User: The target is ribosome-binding factor A from Chloroflexota, possibly a single domain of it: MVERIKTILSELLLREIEDPRLQQVTITDVKLDNEISYANIYVNALGDENRRQEVMAGLERAKGFLRRELGKRIRVRSVPALIFHWDATLEYGERINRLIDSLDIPPETEDDRDEFEPDELD

The starting design is a nanobody: EVQLQASGGGLVQAGGSLRLSCAASGRTSSIFSTAWFRQAPGKEREFVTAIDVEIGARSYTDSVKGRFTISRDNAKNTVYLEMNSLKPEDTAVYYCATTLPDIEYQDYREEDFDYWGQGTQVTVSS

Predicted starting complex, target first:
């Protein structure tokens, strides 16, 4: 279900909306509650804080259209309400990369599973 | 108030094309969406397509998707319907209509549209 919603909304933004605020917006994640009453839609686009504000305003303006078209395509009795969130994880990842680069050291990863055996023995 | 003038209907052979226009006058800056409805003989009026005139968000009924294209020219306060690959079942009187307020419910029901144009006849011969 979440993947269908992500695909449908991405296609609508690409093909059926001409608002400049909503061009080149990426849906990064979709999360549903158990009751399928709300769809939490996470988005990002390249740019600064002004771009974020444009995107979020554009999505709020298009919310009714997006929900209606979604309901037509997923053919459920109750269409979830759309809640838009800015996905800051891309920005967070860039901060981490810059910190690593400024330390002039290779990334030390705790999720490197191929070294577990030596680490465990010590 | 808003006044709508629909035009561009006519007789065309199956597989042909037509372009309808819906020109708005009056307080056109308050128009939120413009839609086309159609009524075939002996049938109820049905939704065909709509466009949000500010953001260009487009909706189509399934039977016309891929064949019809709605567009707008906000400088002329005009909405167009390009109809391609026309079929005899597309024969109907076509009406344009507008809604003024931004409503969360873009249901495209007749009662949600505040202003209606006169119909223009589209006839598709086999």
């Amino acid at each position: 279900m979440v993947e269908r919603i992500k695909t449908i909304l991405s296609e609508l933004l690409l093909r059926e909306i001409e608002d400049p605020r909503l061009q080149q917006v990426t849906i990064t994640d979709v999360k549903l509650d158990n009751e399928i009453s709300y769809a939490n839609i996470y988005v990002n686009a390249l740019g600064d804080e002004n771009r974020r504000q444009e995107v979020m305003a554009g999505l709020e303006r298009a919310k009714g259209f997006l929900r209606r078209e979604l309901g037509k395509r997923i053919r459920v009795r109750s269409v979830p309400a759309l809640i838009f969130h800015w996905d800051a994880t891309l920005e967070y990842g860039e901060r981490i990369n810059r910190l690593i680069d400024s330390l002039d050291i290779p990334p030390e990863t705790e999720d490197d599973r191929d070294e577990f055996e030596p680490d465990e023995l010590d | 108030e808003v006044q709508l003038q629909a035009s561009g209907g006519g007789l065309v052979q199956a597989g042909g094309s037509l372009r309808l226009s819906c020109a708005a006058s009056g307080r056109t800056s308050s128009i939120f969406s413009t839609a086309w409805f159609r009524q075939a003989p002996g049938k109820e009026r049905e939704f065909v397509t709509a466009i949000d005139v500010e953001i260009g968000a487009r909706s189509y009924t399934d039977s016309v998707k891929g064949r019809f294209t709605i567009s707008r020219d906000n400088a002329k306060n005009t909405v167009y319907l390009e109809m391609n690959s026309l079929k005899p079942e597309d024969t109907a009187v076509y009406y344009c209509a507008t809604t003024l307020p931004d409503i969360e419910y873009q249901d495209y029901r007749e009662e949600d549209f505040d202003y209606w144009g006169q119909g223009t006849q589209v006839t598709v011969s086999s």

How does it sit on the target?

Reply: It docks mainly through CDR2. Numbering each chain sequentially, the binder's Ile55 and Arg58 form backbone hydrogen bonds along the target's stretch from Arg15 to Asp19. Acidic Glu16 and Glu18 there pair with the binder's Arg58, and Glu18 also with framework Arg72.

On a neighboring target helix, Arg61 meets the binder's Phe32, Asp52 and Glu54, while Phe65, Arg68 and Glu69 meet Ala57, Tyr108 and Ser59, respectively. All structures here are computed, and the binding changes come from a model's assessment of each interface, not from measurement.

User: With that as the template, what does Y108N do?

Reply: The design is predicted to bind far more weakly. Tyr108, in CDR3, rests against the target's Arg68, and with asparagine the model finds no reliable pose. An aromatic ring offers arginine a broad, flat surface that a small amide probably cannot replace.

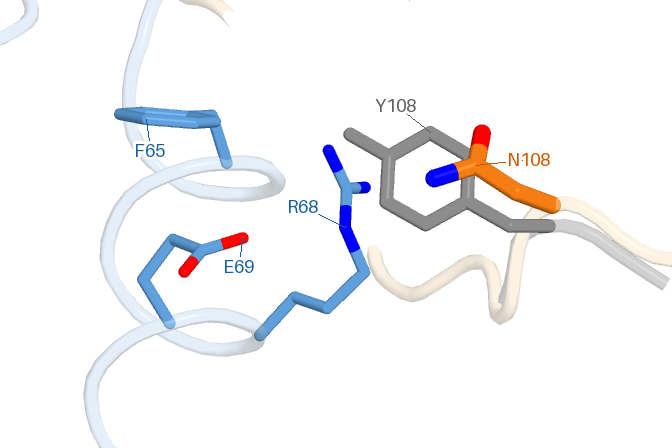
Y108N beside the target's Phe65, Arg68 and Glu69, with the old side chain gray, the new one orange and target residues blue. Here and below, any dashes link polar atoms that lie close in one sampled model; the text counts only contacts that most of the models share.

User: What about I55T, in CDR2?

Reply: Predicted binding is much worse. Ile55 lies against the target's Asp19, Arg61 and Ala62 while its backbone bonds to Glu18 and Asp19, so it links both parts of the site. The threonine design has no dependable placement, perhaps because the shorter, more polar side chain fills that space poorly.

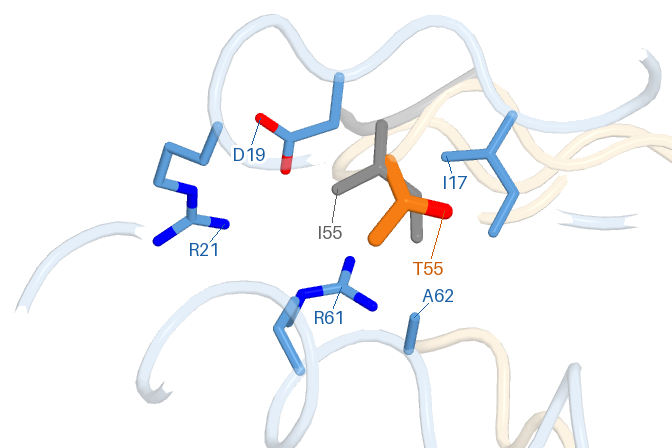
I55T, overlaid on the template's pose, near the target's Asp19, Arg61 and Ala62.

User: And S59G?

Reply: This design is expected to bind much more weakly. The binder's Ser59 hydrogen-bonds to the target's Glu69. Glycine has no hydroxyl to offer and makes the backbone more flexible, either of which could explain why the docking becomes uncertain.

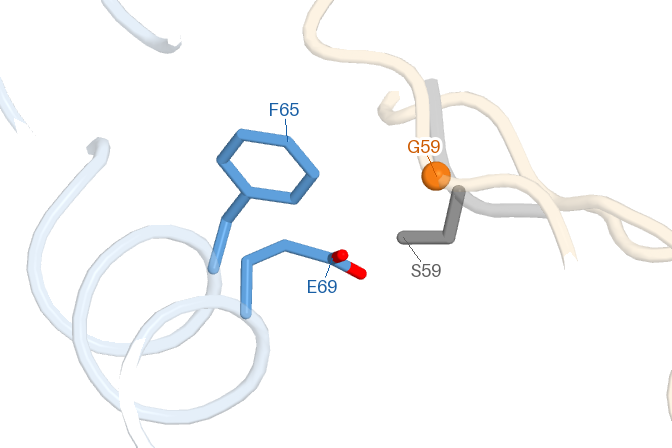
S59G with the target's Phe65 and Glu69.

User: How does Q106G fare?

Reply: It is predicted to bind far worse. Gln106, in CDR3, only grazes the target's Gly64, Phe65 and Arg68, yet the glycine design cannot be placed with confidence. Such light contacts hardly explain the loss, so glutamine may also help the loop hold its shape.

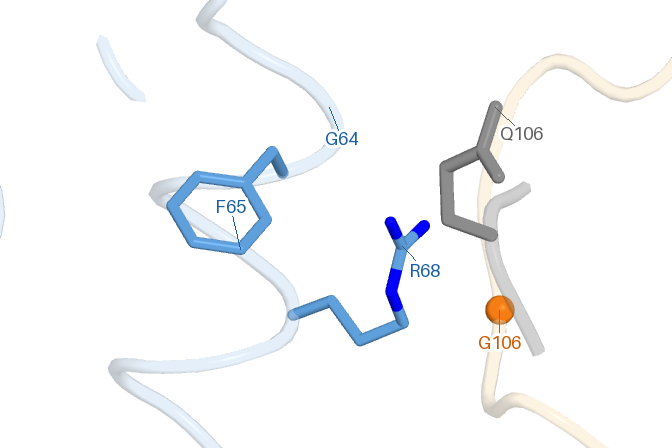
Q106G with the target's Gly64, Phe65 and Arg68.

User: What happens with A57L?

Reply: The prediction is for much weaker binding. The methyl group of the binder's Ala57 sits against the target's Phe65. Leucine is also hydrophobic, but yields no convincing complex, which suggests there is little room for a larger group.

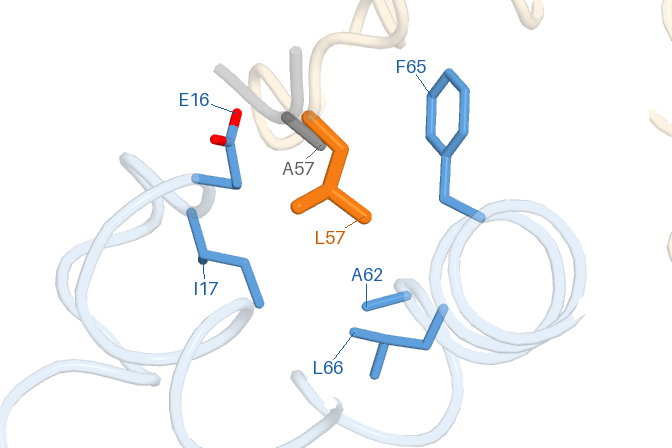
A57L among the target's Glu16, Ile17, Ala62, Phe65 and Leu66.

User: What does S59I do?

Reply: It is predicted to bind more weakly. Isoleucine trades the hydrogen bond to the target's Glu69 for packing against Phe65 and Arg68. Elsewhere in CDR2, Arg58 loses its bonds to the backbone of Arg15 and Glu16, and Ile55 leaves Arg61 for Ile17. The binder's Glu54 gains a salt bridge to Arg21 but comes near the like-charged Asp19. The new packing apparently fails to repay the lost hydrogen bonds.

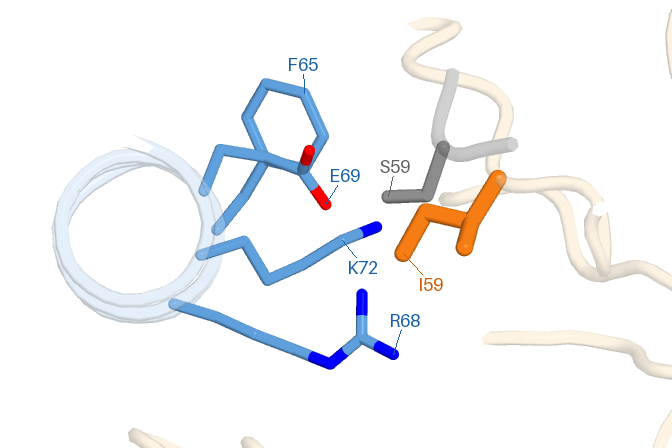
S59I with the target's Phe65, Arg68, Glu69 and Lys72.

User: And G56R, in the same loop?

Reply: The design is predicted to bind worse. Like the glycine, the arginine merely brushes the target's Glu16, Ile17 and Glu18, forming no salt bridge of its own. Meanwhile, the binder's Arg58 loses its salt bridge to Glu16, and Arg72 its bridge to Glu18. New contacts from Glu54 to the target's Arg21 and from Ile55 to Phe65 seem not to compensate.

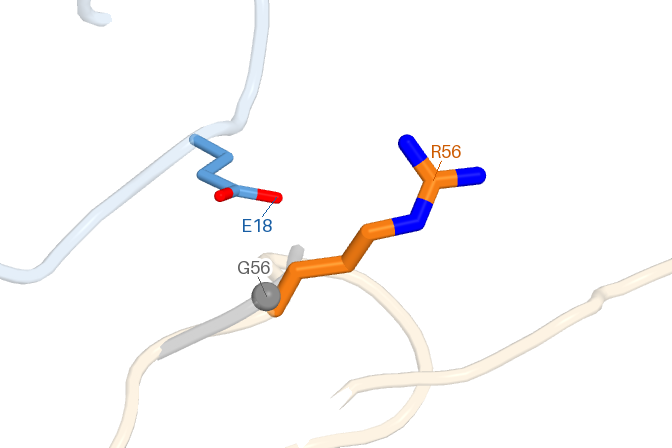
G56R beside the target's Glu18.

User: How about S59N?

Reply: Here the model predicts weaker binding. Asparagine is polar, but it only skims the target's Glu69 and Lys72, and serine's hydrogen bond is gone. CDR2 rearranges its contacts as it does with isoleucine, again costing Arg58 its bonds to the target backbone. Taken together, the three substitutions suggest that this position needs both serine's small size and its hydroxyl.

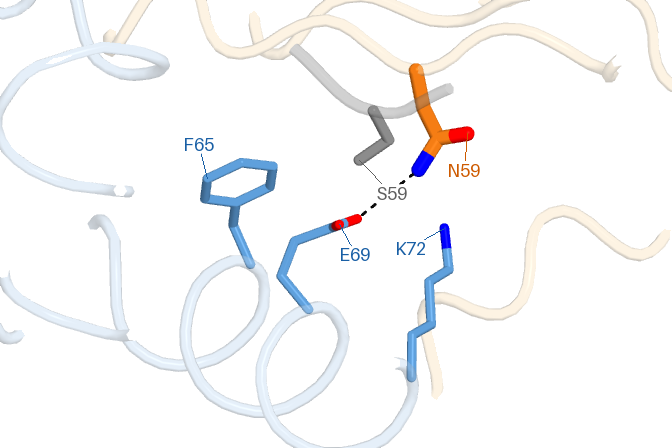
S59N with the target's Phe65, Glu69 and Lys72.

User: What is the result of I55Y?

Reply: Binding is predicted to be far weaker. No trustworthy pose emerges to replace isoleucine's fit against the target's Asp19, Arg61 and Ala62. A long, rigid ring may be the wrong shape for a spot where the two backbones must come close.

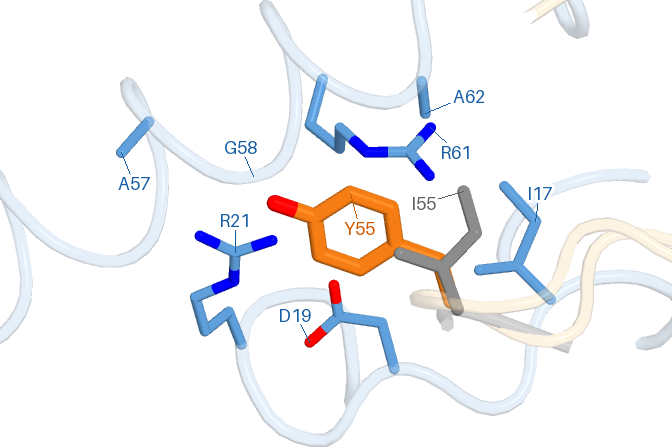
I55Y, overlaid on the template's pose, near the target's Asp19, Arg21, Arg61 and Ala62.

User: And Y108F?

Reply: Predicted binding is about the same, so the template keeps tyrosine. Phenylalanine lies against the target's Arg68 just as tyrosine does. Set beside the asparagine result, this suggests that the ring matters in this template and the hydroxyl is dispensable.

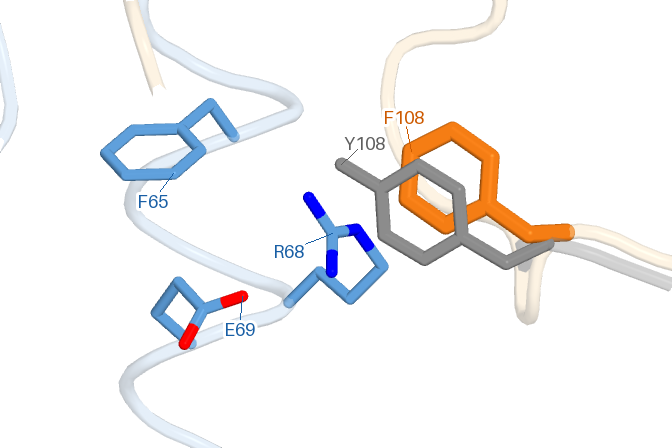
Y108F with the target's Phe65, Arg68 and Glu69.

User: What does I55R do?

Reply: It is predicted to bind much worse. Arginine could in principle pair with the target's Asp19, but it would also bring positive charge near Arg21 and Arg61, and the model settles on no clear pose. With threonine and tyrosine also faring badly, isoleucine's compact hydrophobic shape looks like the best match.

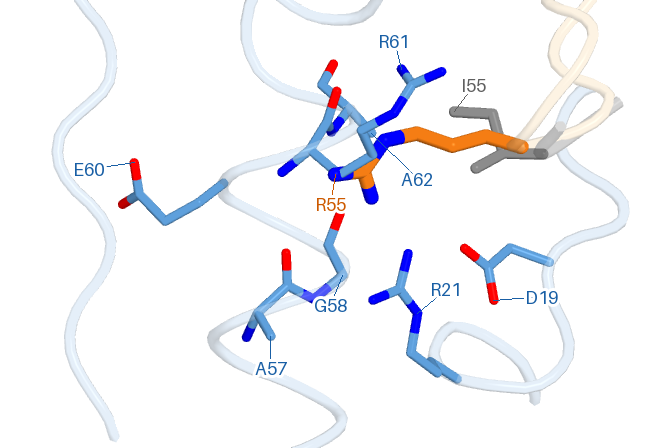
I55R, overlaid on the template's pose, near the target's Asp19, Arg21, Glu60 and Arg61.

User: What about E104K, in CDR3?

Reply: This design is predicted to bind more tightly, and it becomes the template. Glu104 only grazes the target's Gly64, and lysine only grazes Arg68. Those contacts do not explain the gain, especially with a positive charge approaching an arginine. An indirect effect on how CDR3 sits is one possibility.

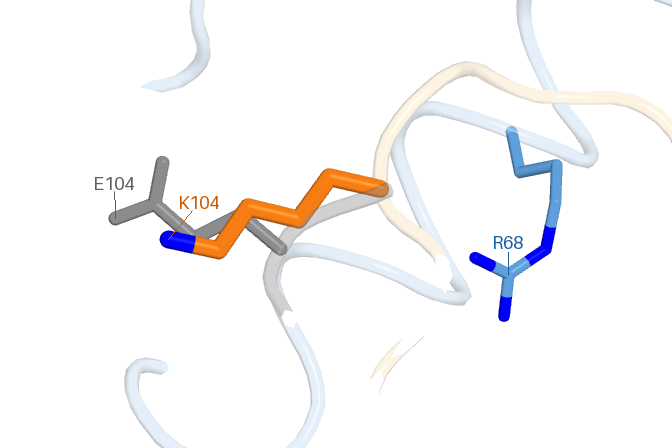
E104K beside the target's Arg68.

User: On that template, how does G56Y fare?

Reply: The model expects it to bind far more weakly. The binder's Gly56 lies lightly along the target's Glu16 to Glu18, between two CDR2 residues that bond to the target backbone. Tyrosine leaves the docking unresolved, possibly because it disturbs this turn.

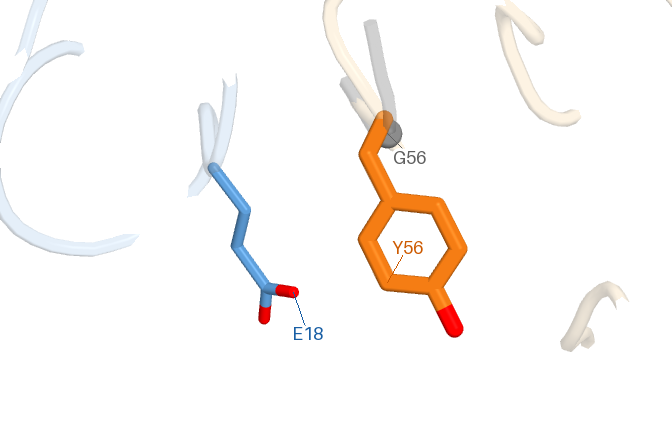
G56Y beside the target's Glu18.

User: And G56A?

Reply: It is also predicted to bind much worse. Adding just a methyl group beside the target's Glu16 to Glu18 leaves no reliable pose. Since the larger arginine does less harm, albeit on the earlier template, bulk alone is an unlikely cause. The loop may need a backbone conformation that glycine adopts most easily.

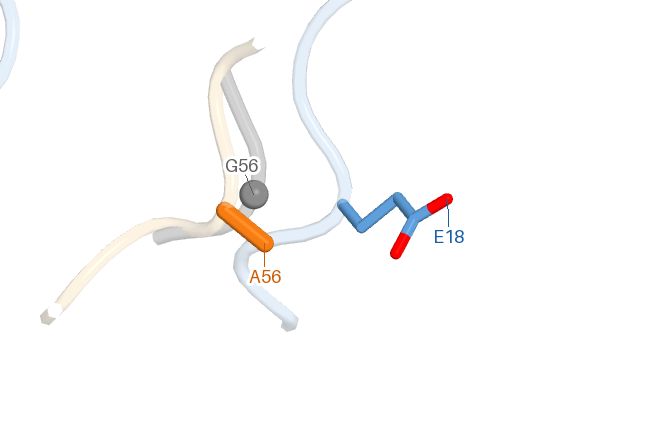
G56A beside the target's Glu18.

User: What happens with D102S?

Reply: Predicted binding is far weaker. In the current template, Asp102 of CDR3 forms a salt bridge with the target's Arg68, whereas serine makes no lasting contact. The binder's Ser59 also loses a hydrogen bond this template has to Lys72. The negative charge probably helps hold the nanobody against this basic helix.

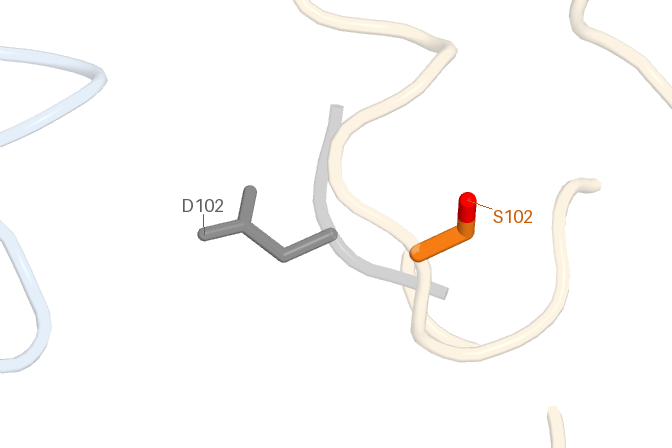
D102S, with the previous binder overlaid on the new pose.

User: How about Y105T?

Reply: The design is predicted to bind better and takes over as the template, keeping Lys104. Tyr105 leans on the target's Arg67, while threonine has only a glancing contact with Arg68. The binder's Gln106 now packs against Arg68 and hydrogen-bonds to its backbone, and Tyr108 gives up both its packing and a hydrogen bond to that arginine. The smaller residue may let CDR3 settle into a more favorable position, with Gln106 taking over from Tyr108.

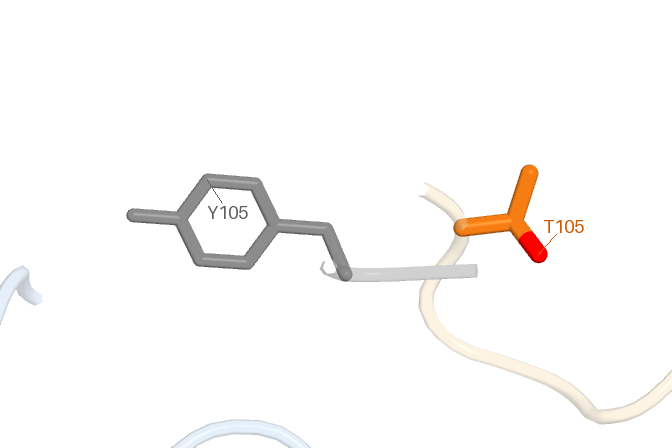
Y105T, with the previous binder overlaid on the new pose.

User: What does P101D do?

Reply: Predicted binding is essentially unchanged, and the template retains proline. Neither residue at this CDR3 position makes sustained contact with the target, so the added negative charge apparently finds no partner.

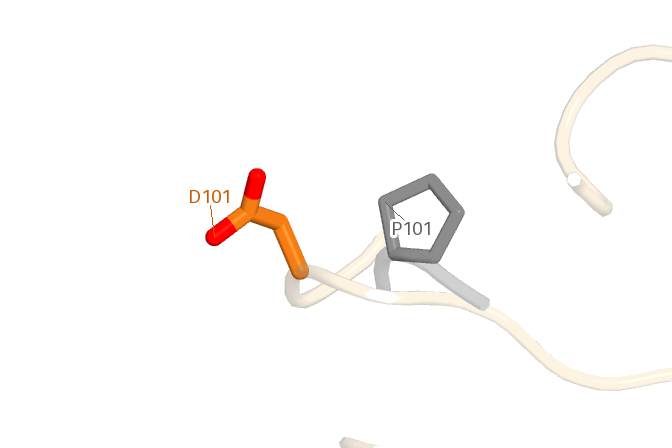
P101D in close-up.

User: And E110P?

Reply: It is predicted to bind about as tightly as the template, and is not carried forward. Neither glutamate nor proline engages the target steadily from this part of CDR3. The backbone of the binder's Tyr60 picks up a hydrogen bond to the target's Lys72, with no clear benefit.

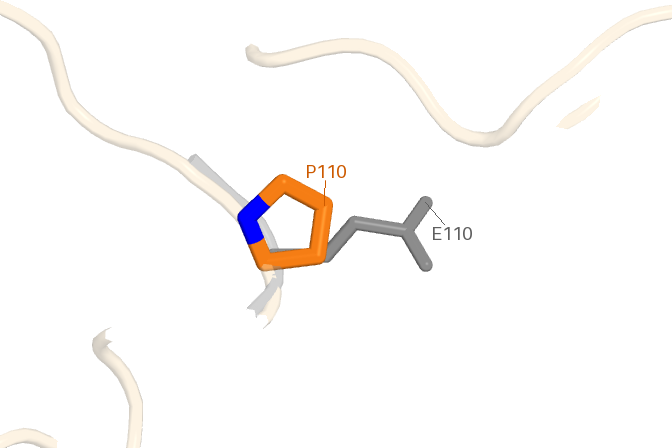
E110P in close-up.

User: Which design is best overall?

Reply: The one carrying E104K and Y105T, which is predicted to bind far more tightly than the starting design and has a confidently modelled interface. Its sequence is: EVQLQASGGGLVQAGGSLRLSCAASGRTSSIFSTAWFRQAPGKEREFVTAIDVEIGARSYTDSVKGRFTISRDNAKNTVYLEMNSLKPEDTAVYYCATTLPDIKTQDYREEDFDYWGQGTQVTVSS

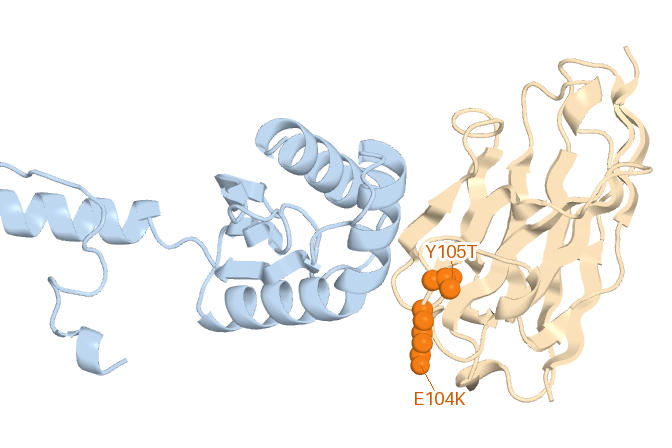
The final complex, with the target pale blue, the binder pale orange and the side chains that differ from the start as orange spheres.

User: So what does this target want from a binder?

Reply: The predictions favor a CDR2 that lies closely along the target's Arg15 to Asp19. That means compact, hydrophobic Ile55, glycine at 56, small Ala57 against the target's Phe65, and Ser59 bonding to Glu69 and Lys72. Every substitution tried at these four positions weakens predicted binding.

The modelled interface also matches charges. The binder's Arg58 and Arg72 serve the acidic patch at Glu16 and Glu18, and its Asp52 and Glu54 pair with Arg61, although none of these is varied here.

In CDR3, the predictions favor acidic Asp102 pairing with the target's Arg68, with Ile103 and Gln106 packed against that same arginine. Lysine at 104 and threonine at 105 seem to help indirectly. An aromatic ring at 108 matters in the starting design, though its contact is absent from the final one, and positions 101 and 110 tolerate the substitutions tried.

The changes to avoid are reshaping or crowding the CDR2 turn, removing Ser59's hydroxyl or Asp102's charge, and cutting Gln106 back to glycine.